# Fitting an antibody to a winged helix-turn-helix protein

A surface that mixes oily side chains with charged and polar ones poses a chemical problem: a binder has to cover the first without stranding the second away from water. The target here, a winged helix-turn-helix domain-containing protein from Gammaproteobacteria, offers such a surface across its helices, strands and loops. Every structure and outcome below is a computed prediction, and none comes from an assay.

Target: MDKLKRSQNQIIKDHLLTGQSITRWQAIELYRIATLPTRINQLENTGLTIQRKRVNKDGKHWNVYWIDADNLASGVQS

Starting antibody Fv: VH: EVQLQQSGTVLARPGASVKMSCKASGYTFTDNAIHWVKQRPGQGLEWIGTIQPEVDVPSYNQKFKGKAKLTAVTSASTAYMEVSSLTNEDSAVYYCTRKVVTPDTIVTYWGQGTSVTVSS VL: DVLMTQTPLSLPVSLGDQASISCRSSQSLSEELGKIVLEWYLQKPGQSPKLLIYKLSNRASGVPDRFSGSGSGTDFTLKISRVEAEDLGVYYCFQGLGKPTFGGGTKLEIK

Co-folded model of the target and the binder:
Amino acid sequence: MDKLKRSQNQIIKDHLLTGQSITRWQAIELYRIATLPTRINQLENTGLTIQRKRVNKDGKHWNVYWIDADNLASGVQS
Amino acid sequence: EVQLQQSGTVLARPGASVKMSCKASGYTFTDNAIHWVKQRPGQGLEWIGTIQPEVDVPSYNQKFKGKAKLTAVTSASTAYMEVSSLTNEDSAVYYCTRKVVTPDTIVTYWGQGTSVTVSS
Amino acid sequence: DVLMTQTPLSLPVSLGDQASISCRSSQSLSEELGKIVLEWYLQKPGQSPKLLIYKLSNRASGVPDRFSGSGSGTDFTLKISRVEAEDLGVYYCFQGLGKPTFGGGTKLEIK
């Protein structure tokens, strides 16, 4: 329920605001968050602009997410 | 041991360009962003931009758009910065730095700096 | 852009003194955002900067407990309870939200 702990959305937001990118595997490894795409969509609904790019390697593909400094500056001002 | 090894001192003429390097070792290069910071002699630190190495996508301080170009070559575990149309205002030490965020802490690693001197 | 203004520009001290360095942001940082994006760095002469404090008040690895960070809103403070010779250098505050911005620096030096 509504506990004192940070929400999954807040954890992912905190990570992105340090200027680091994140993948779903990193979200699981670092934070045990299995639902990164959902976190990203919900964060975008709050006004953040989150960049993404698809990586293809060894027959697998995944998204890398990050916040461009220009987009963060716009969001913070509002 | 994690290291960011930067390329050596550059003496340049006005109007030229310089491309400097930041070679990473001791970790998986694509795990973290590389930030670039400028420090003019006797002055403070100024953020230039950030490169996301896995996707080779930069972001820039507006002041440095068109002046600096950031790239990353994953096969060489190396980030690059090119500074163009050099003037005396570009004479500085340039640092690359890596920030690692974990649930418990933040750790930073800095290169030793590349000194660029543009002749008057 | 968020501007970070440090005072004083120079802080002469005797060894063993307490030192206090102030940093003010041009925009209010929420307590949550301040904890995420506010950092302090030390640059000793001839060296690269080193992280001292992250997320407002957490000491980086290897940083002695005589260093403490605090603040909220637009006002942030770094304190050194007992200055030692290895503490001398230039201190920078830093905010990492949006376009990263350093303060102008405070030189800690012996009287």

Numbering runs sequentially along each chain, and antibody residues are marked heavy or light. Each mutant is compared with the baseline, the best design up to that point.

1. Q: What do heavy Ser59→Asp and heavy Val101→Leu do together? A: They are predicted to be very harmful, leaving no reliable pose. In the baseline, Ser59 rests against target Asp68, which an aspartate might repel. Val101 in CDR-H3 fits against target Thr18 and Gln20, where leucine might crowd. Either could be responsible.

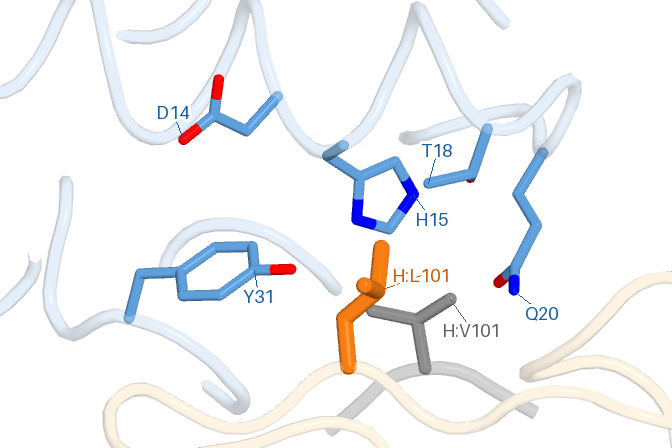
Heavy Val101→Leu near target Thr18 and Gln20, with the old side chain gray, the new one orange and target residues blue. Only one of the repeated predictions is pictured each time, with dashes for its possible hydrogen bonds; only those that persist from model to model count as bonds in the text.

2. Q: How does light Glu32→Leu fare in CDR-L1? A: Affinity is expected to stay about level. The change removes a negative charge near target Asp14, but leucine finds no steady partner. Contacts elsewhere are both gained and lost, and the baseline stays.

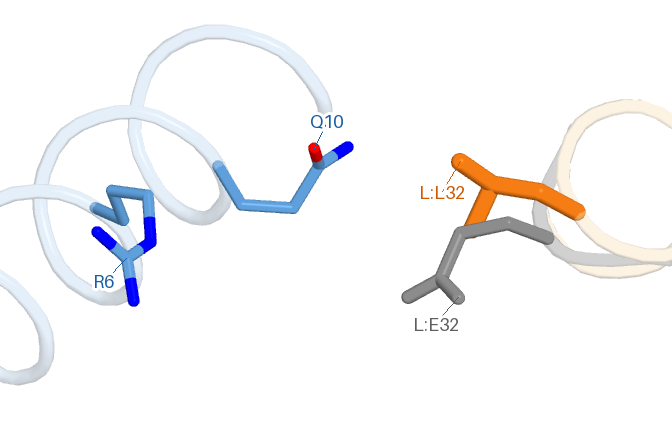
Light Glu32→Leu with target Arg6 and Gln10.

3. Q: What follows from heavy Val57→Lys in CDR-H2? A: This is expected to reduce affinity. Valine lies against target Trp66, on a strand, and the mutant has no dependable pose. A flexible, charged side chain is probably a poor cover for that ring.

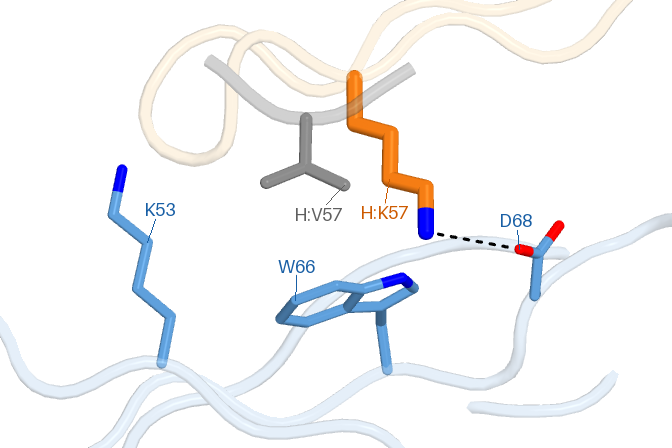
Heavy Val57→Lys with target Lys53, Trp66 and Asp68.

4. Q: What comes of light Gly34→Ala in CDR-L1? A: It is predicted to be helpful and enters the baseline. Neither residue steadily touches the target, so alanine may act by restricting the loop's flexibility. Elsewhere, heavy Gln52 gains a hydrogen bond to target Ser21, and heavy Glu54 settles against target Trp62.

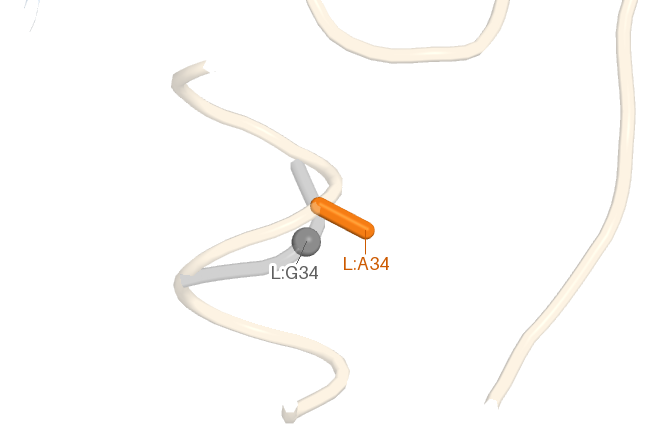
Light Gly34→Ala, with no target residue close enough to draw.

5. Q: And heavy Ser59→Arg with heavy Pro103→Phe? A: A large loss of affinity is expected, and no convincing pose emerges. Ser59 only grazes target Asp68 and Ala69, while Pro103 sits against target Leu30 and Tyr31. Both replacements are much bulkier and might not fit, but their effects cannot be separated.

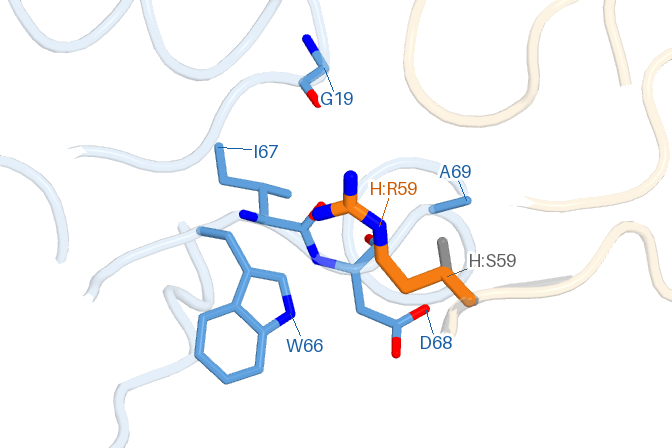
Heavy Ser59→Arg laid onto the earlier design's pose, with target Trp66, Asp68 and Ala69.

6. Q: What about heavy Pro103→Leu with light Ile36→Val? A: The pair is expected to enhance affinity, and both are carried forward. Leucine keeps proline's contact with target Tyr31 and trades Leu30 for Ile11, plausibly a good nonpolar match for these helices. Valine touches target Asp14 just as isoleucine does. The credit belongs to the pair.

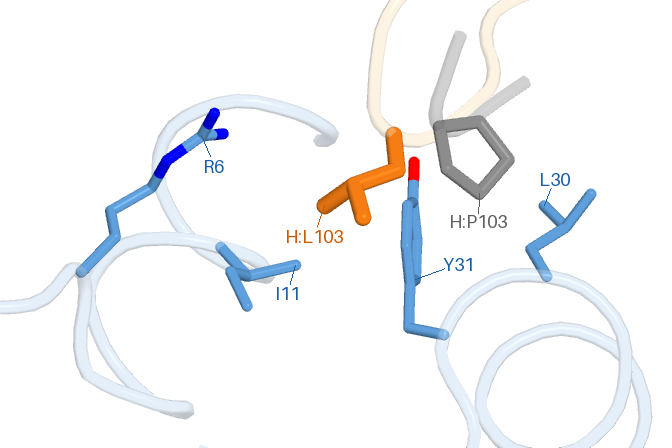
Heavy Pro103→Leu with target Ile11, Leu30 and Tyr31.

7. Q: Does heavy Thr102→Met in CDR-H3 make a difference? A: It is predicted to be harmless, with no gain to keep. Threonine brushes target Tyr31, and methionine brushes Leu30 as well. Such glancing contacts probably bury little surface.

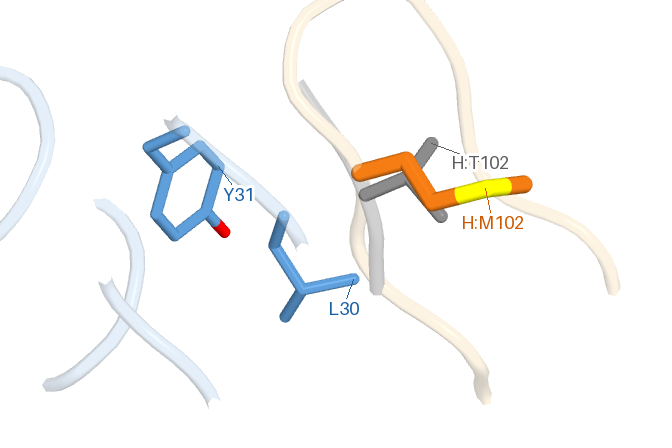
Heavy Thr102→Met with target Leu30 and Tyr31.

8. Q: What does light Leu33→Phe do in CDR-L1? A: Predicted affinity hardly moves, so the baseline stands. Leucine skims target Leu17, whereas phenylalanine packs against Leu17, Val76 and Ser78, and light Glu32 gains a salt bridge to target Lys13. The richer contacts do not explain the flat result.

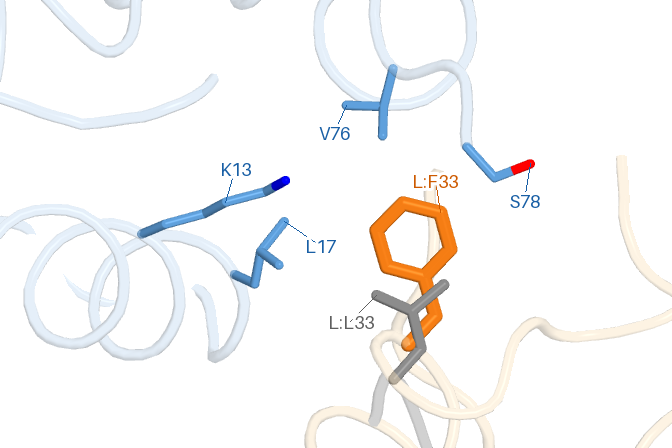
Light Leu33→Phe with target Lys13, Leu17, Val76 and Ser78.

9. Q: How does heavy Val55→Thr fare in CDR-H2? A: The change is predicted to be harmful. Threonine keeps the backbone hydrogen bond to target Lys53 and the packing on Lys53 and Val64, but loses Trp66. Contacts with target Gln20 and Val76 also lapse elsewhere. Swapping a methyl for a hydroxyl likely suits this oily strand surface poorly.

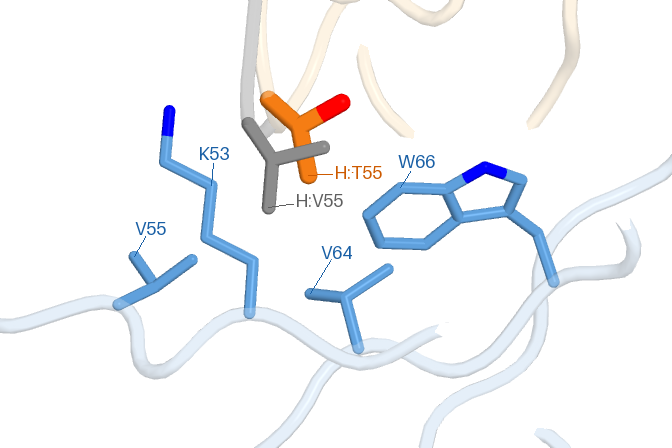
Heavy Val55→Thr with target Lys53, Val64 and Trp66.

10. Q: What happens with heavy Gln52→Glu plus heavy Leu103→Phe? A: They are expected to reduce affinity sharply, with no trustworthy pose. Gln52 hydrogen-bonds to target Ser21 and the Gly19 backbone, and glutamate cannot donate such bonds. Phenylalanine may also overfill leucine's place by target Ile11 and Tyr31. It appears in mutant 5 too, though never alone.

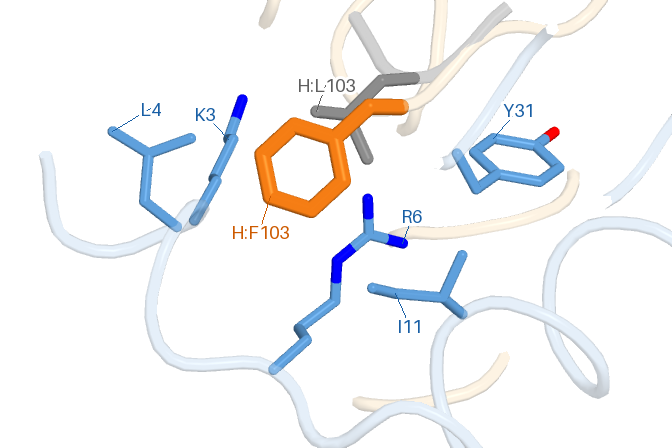
Heavy Leu103→Phe with target Arg6, Ile11 and Tyr31.

11. Q: And light Gln27→Asn with light Gly96→Val? A: This mutant is predicted to be neutral and is set aside. The shorter asparagine loses a faint touch on target Gln77. Valine in CDR-L3 skims target Leu72 as well as the Leu17 that glycine already grazes. Both positions seem peripheral here.

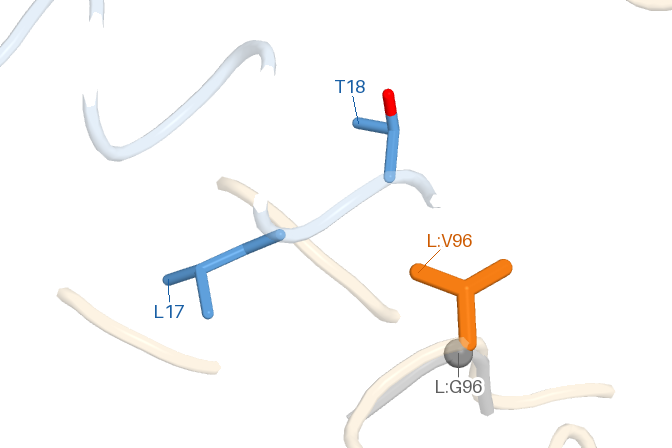
Light Gly96→Val with target Leu17 and Thr18.

12. Q: What do heavy Val55→Tyr and heavy Thr102→Leu bring? A: The combination is predicted to be severely harmful, and its pose is uncertain. Position 102 only brushes target Tyr31 and tolerates methionine. Suspicion therefore falls on tyrosine, which may be too large for valine's seat among target Lys53, Val64 and Trp66.

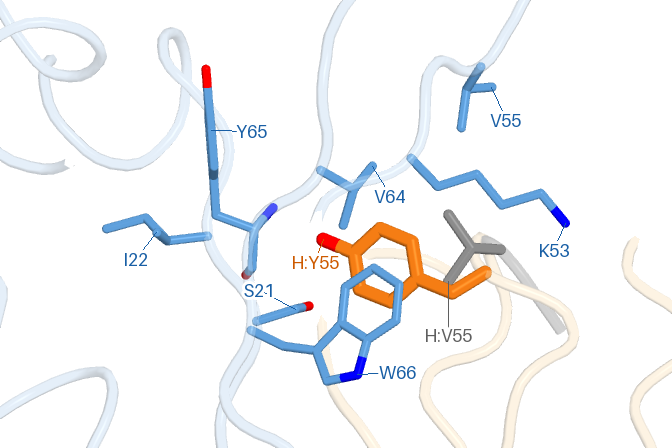
Heavy Val55→Tyr laid onto the earlier design's pose, with target Lys53, Val64 and Trp66.

13. Q: How about heavy Ser59→Asn with heavy Thr102→Ala? A: These are predicted to be harmless but no improvement, and neither is kept. Asparagine firms up serine's slight contact with target Ala69, while alanine grazes target Leu30 and Tyr31. Position 59 evidently accepts a modest, uncharged substitute.

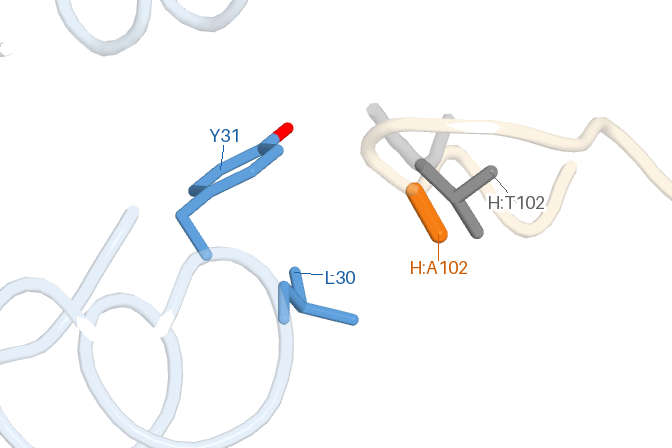
Heavy Thr102→Ala with target Leu30 and Tyr31.

14. Q: What results from heavy Ala33→Trp and heavy Val55→Leu? A: Expected affinity is about the same, and the baseline holds. In CDR-H1, tryptophan trades alanine's backbone hydrogen bond to target Gln20 for one to the Gly19 backbone, and packs on Gln20 and Trp66. Leucine keeps valine's packing but loses the hydrogen bond to target Lys53. Heavy Glu54 also lets go of target Trp62, so gains and losses may cancel.

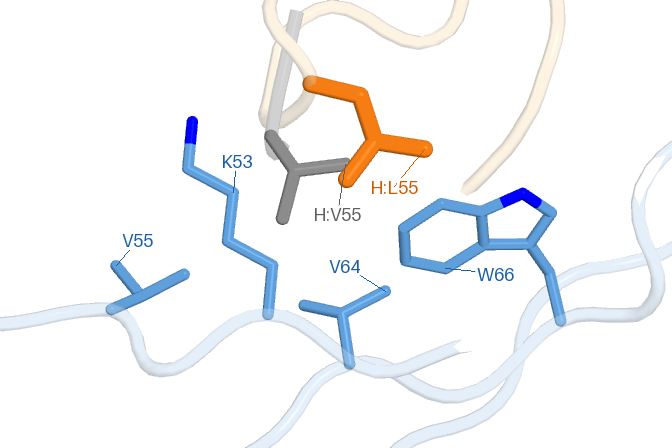
Heavy Val55→Leu with target Lys53, Val64 and Trp66.

15. Q: What is the effect of heavy Glu54→Asp in CDR-H2? A: Little difference in affinity is predicted, and glutamate stays. The shorter acid gives up its hydrogen bond and packing with target Trp62, bonds to Ser21 instead, and still touches Val64. One polar partner seems to substitute for the other.

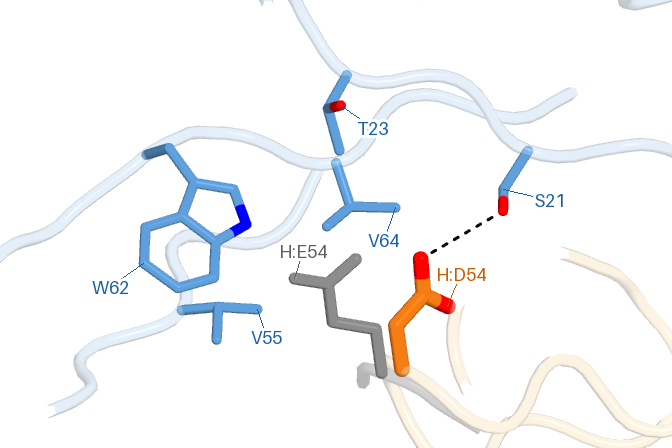
Heavy Glu54→Asp with target Ser21, Trp62 and Val64.

16. Q: What does light Leu97→Tyr do in CDR-L3? A: It is expected to enhance affinity and joins the baseline. Leucine packs only on target Val76, while tyrosine also reaches Leu17 and Leu72 and hydrogen-bonds to the Leu72 backbone. Light Gly98 gains a backbone-to-backbone bond with target Leu17. Longer reach with a polar tip probably suits this spot.

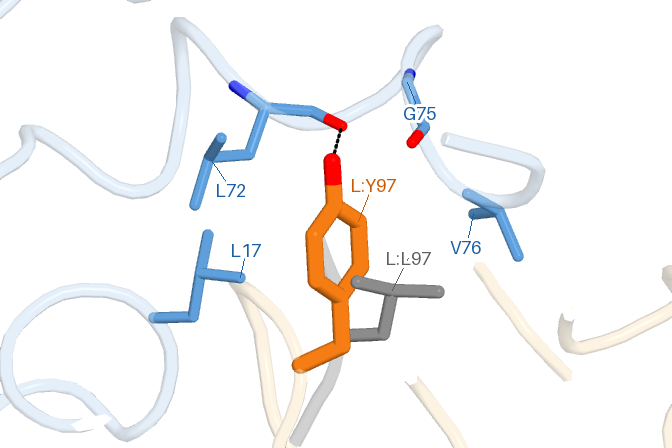
Light Leu97→Tyr with target Leu17, Leu72 and Val76.

17. Q: And heavy Gln52→Leu with light Leu29→Phe? A: Together they are predicted to be helpful, and both are adopted. Leucine exchanges glutamine's hydrogen bonds to target Gly19 and Ser21 for packing on Ser21 and Trp66, while light Tyr97 loses its bond to target Leu72. Position 29 has no steady target contact either way. Covering Trp66 is a plausible cause, but an indirect effect of phenylalanine cannot be excluded.

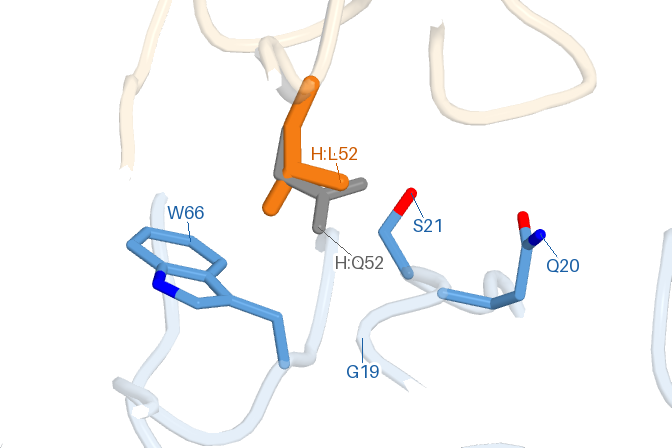
Heavy Gln52→Leu with target Gly19, Ser21 and Trp66.

18. Q: How does light Tyr97→Arg compare? A: The swap is predicted to be harmless, without advantage, so tyrosine remains. Tyrosine now packs on target Leu17, Leu72 and Gln77. Arginine packs on Leu72 and Val76 and hydrogen-bonds to the Leu72 backbone, suggesting that reach matters more than an aromatic ring.

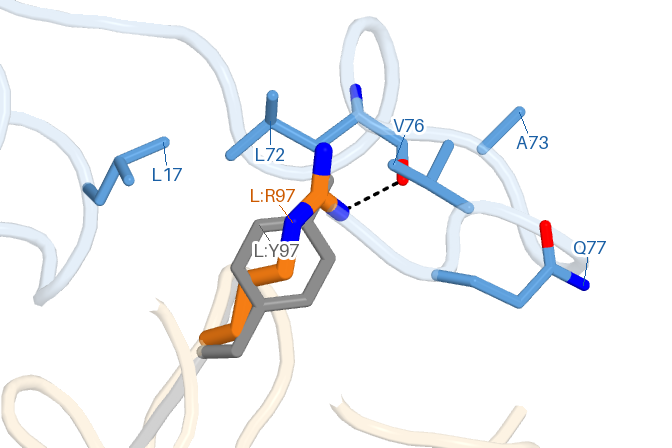
Light Tyr97→Arg with target Leu17, Leu72, Val76 and Gln77.

The best design is mutant 17, which carries heavy Gln52→Leu and Pro103→Leu with light Leu29→Phe, Gly34→Ala, Ile36→Val and Leu97→Tyr. It has a confidently modelled interface and is predicted to bind far better than the start.

Final design: VH: EVQLQQSGTVLARPGASVKMSCKASGYTFTDNAIHWVKQRPGQGLEWIGTILPEVDVPSYNQKFKGKAKLTAVTSASTAYMEVSSLTNEDSAVYYCTRKVVTLDTIVTYWGQGTSVTVSS VL: DVLMTQTPLSLPVSLGDQASISCRSSQSFSEELAKVVLEWYLQKPGQSPKLLIYKLSNRASGVPDRFSGSGSGTDFTLKISRVEAEDLGVYYCFQGYGKPTFGGGTKLEIK

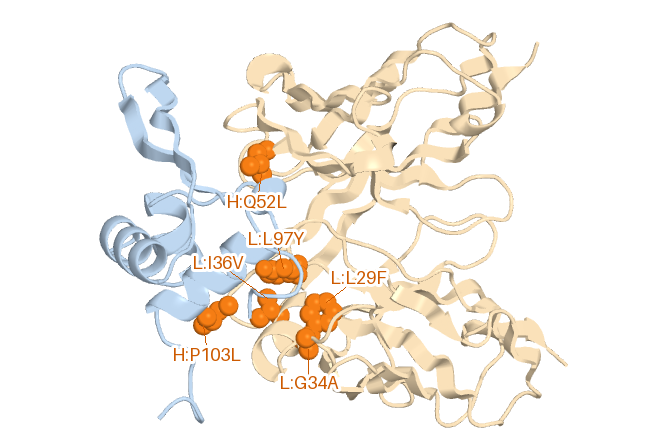
The final complex, with the target pale blue, the binder pale orange and side chains that differ from the start as orange spheres.

So what does this target want? The predictions favor medium-sized aliphatic side chains at heavy 52, 55 and 57, covering the strand surface around target Trp66, and leucine at heavy 103 against target Ile11 and Tyr31. They favor a long side chain with a polar tip at light 97, reaching target Leu72, and alanine over glycine at light 34. Either acid serves at heavy 54. Around this packing, the model places backbone hydrogen bonds to target Gln20 and Leu17, and salt bridges from heavy Lys65 and light Lys99 to target Asp70.

The predictions disfavor threonine at heavy 55 and lysine at heavy 57. Aromatic rings at heavy 55 or 103, charges at heavy 52 or 59, and leucine at heavy 101 also warrant caution, although each is tested only alongside another change.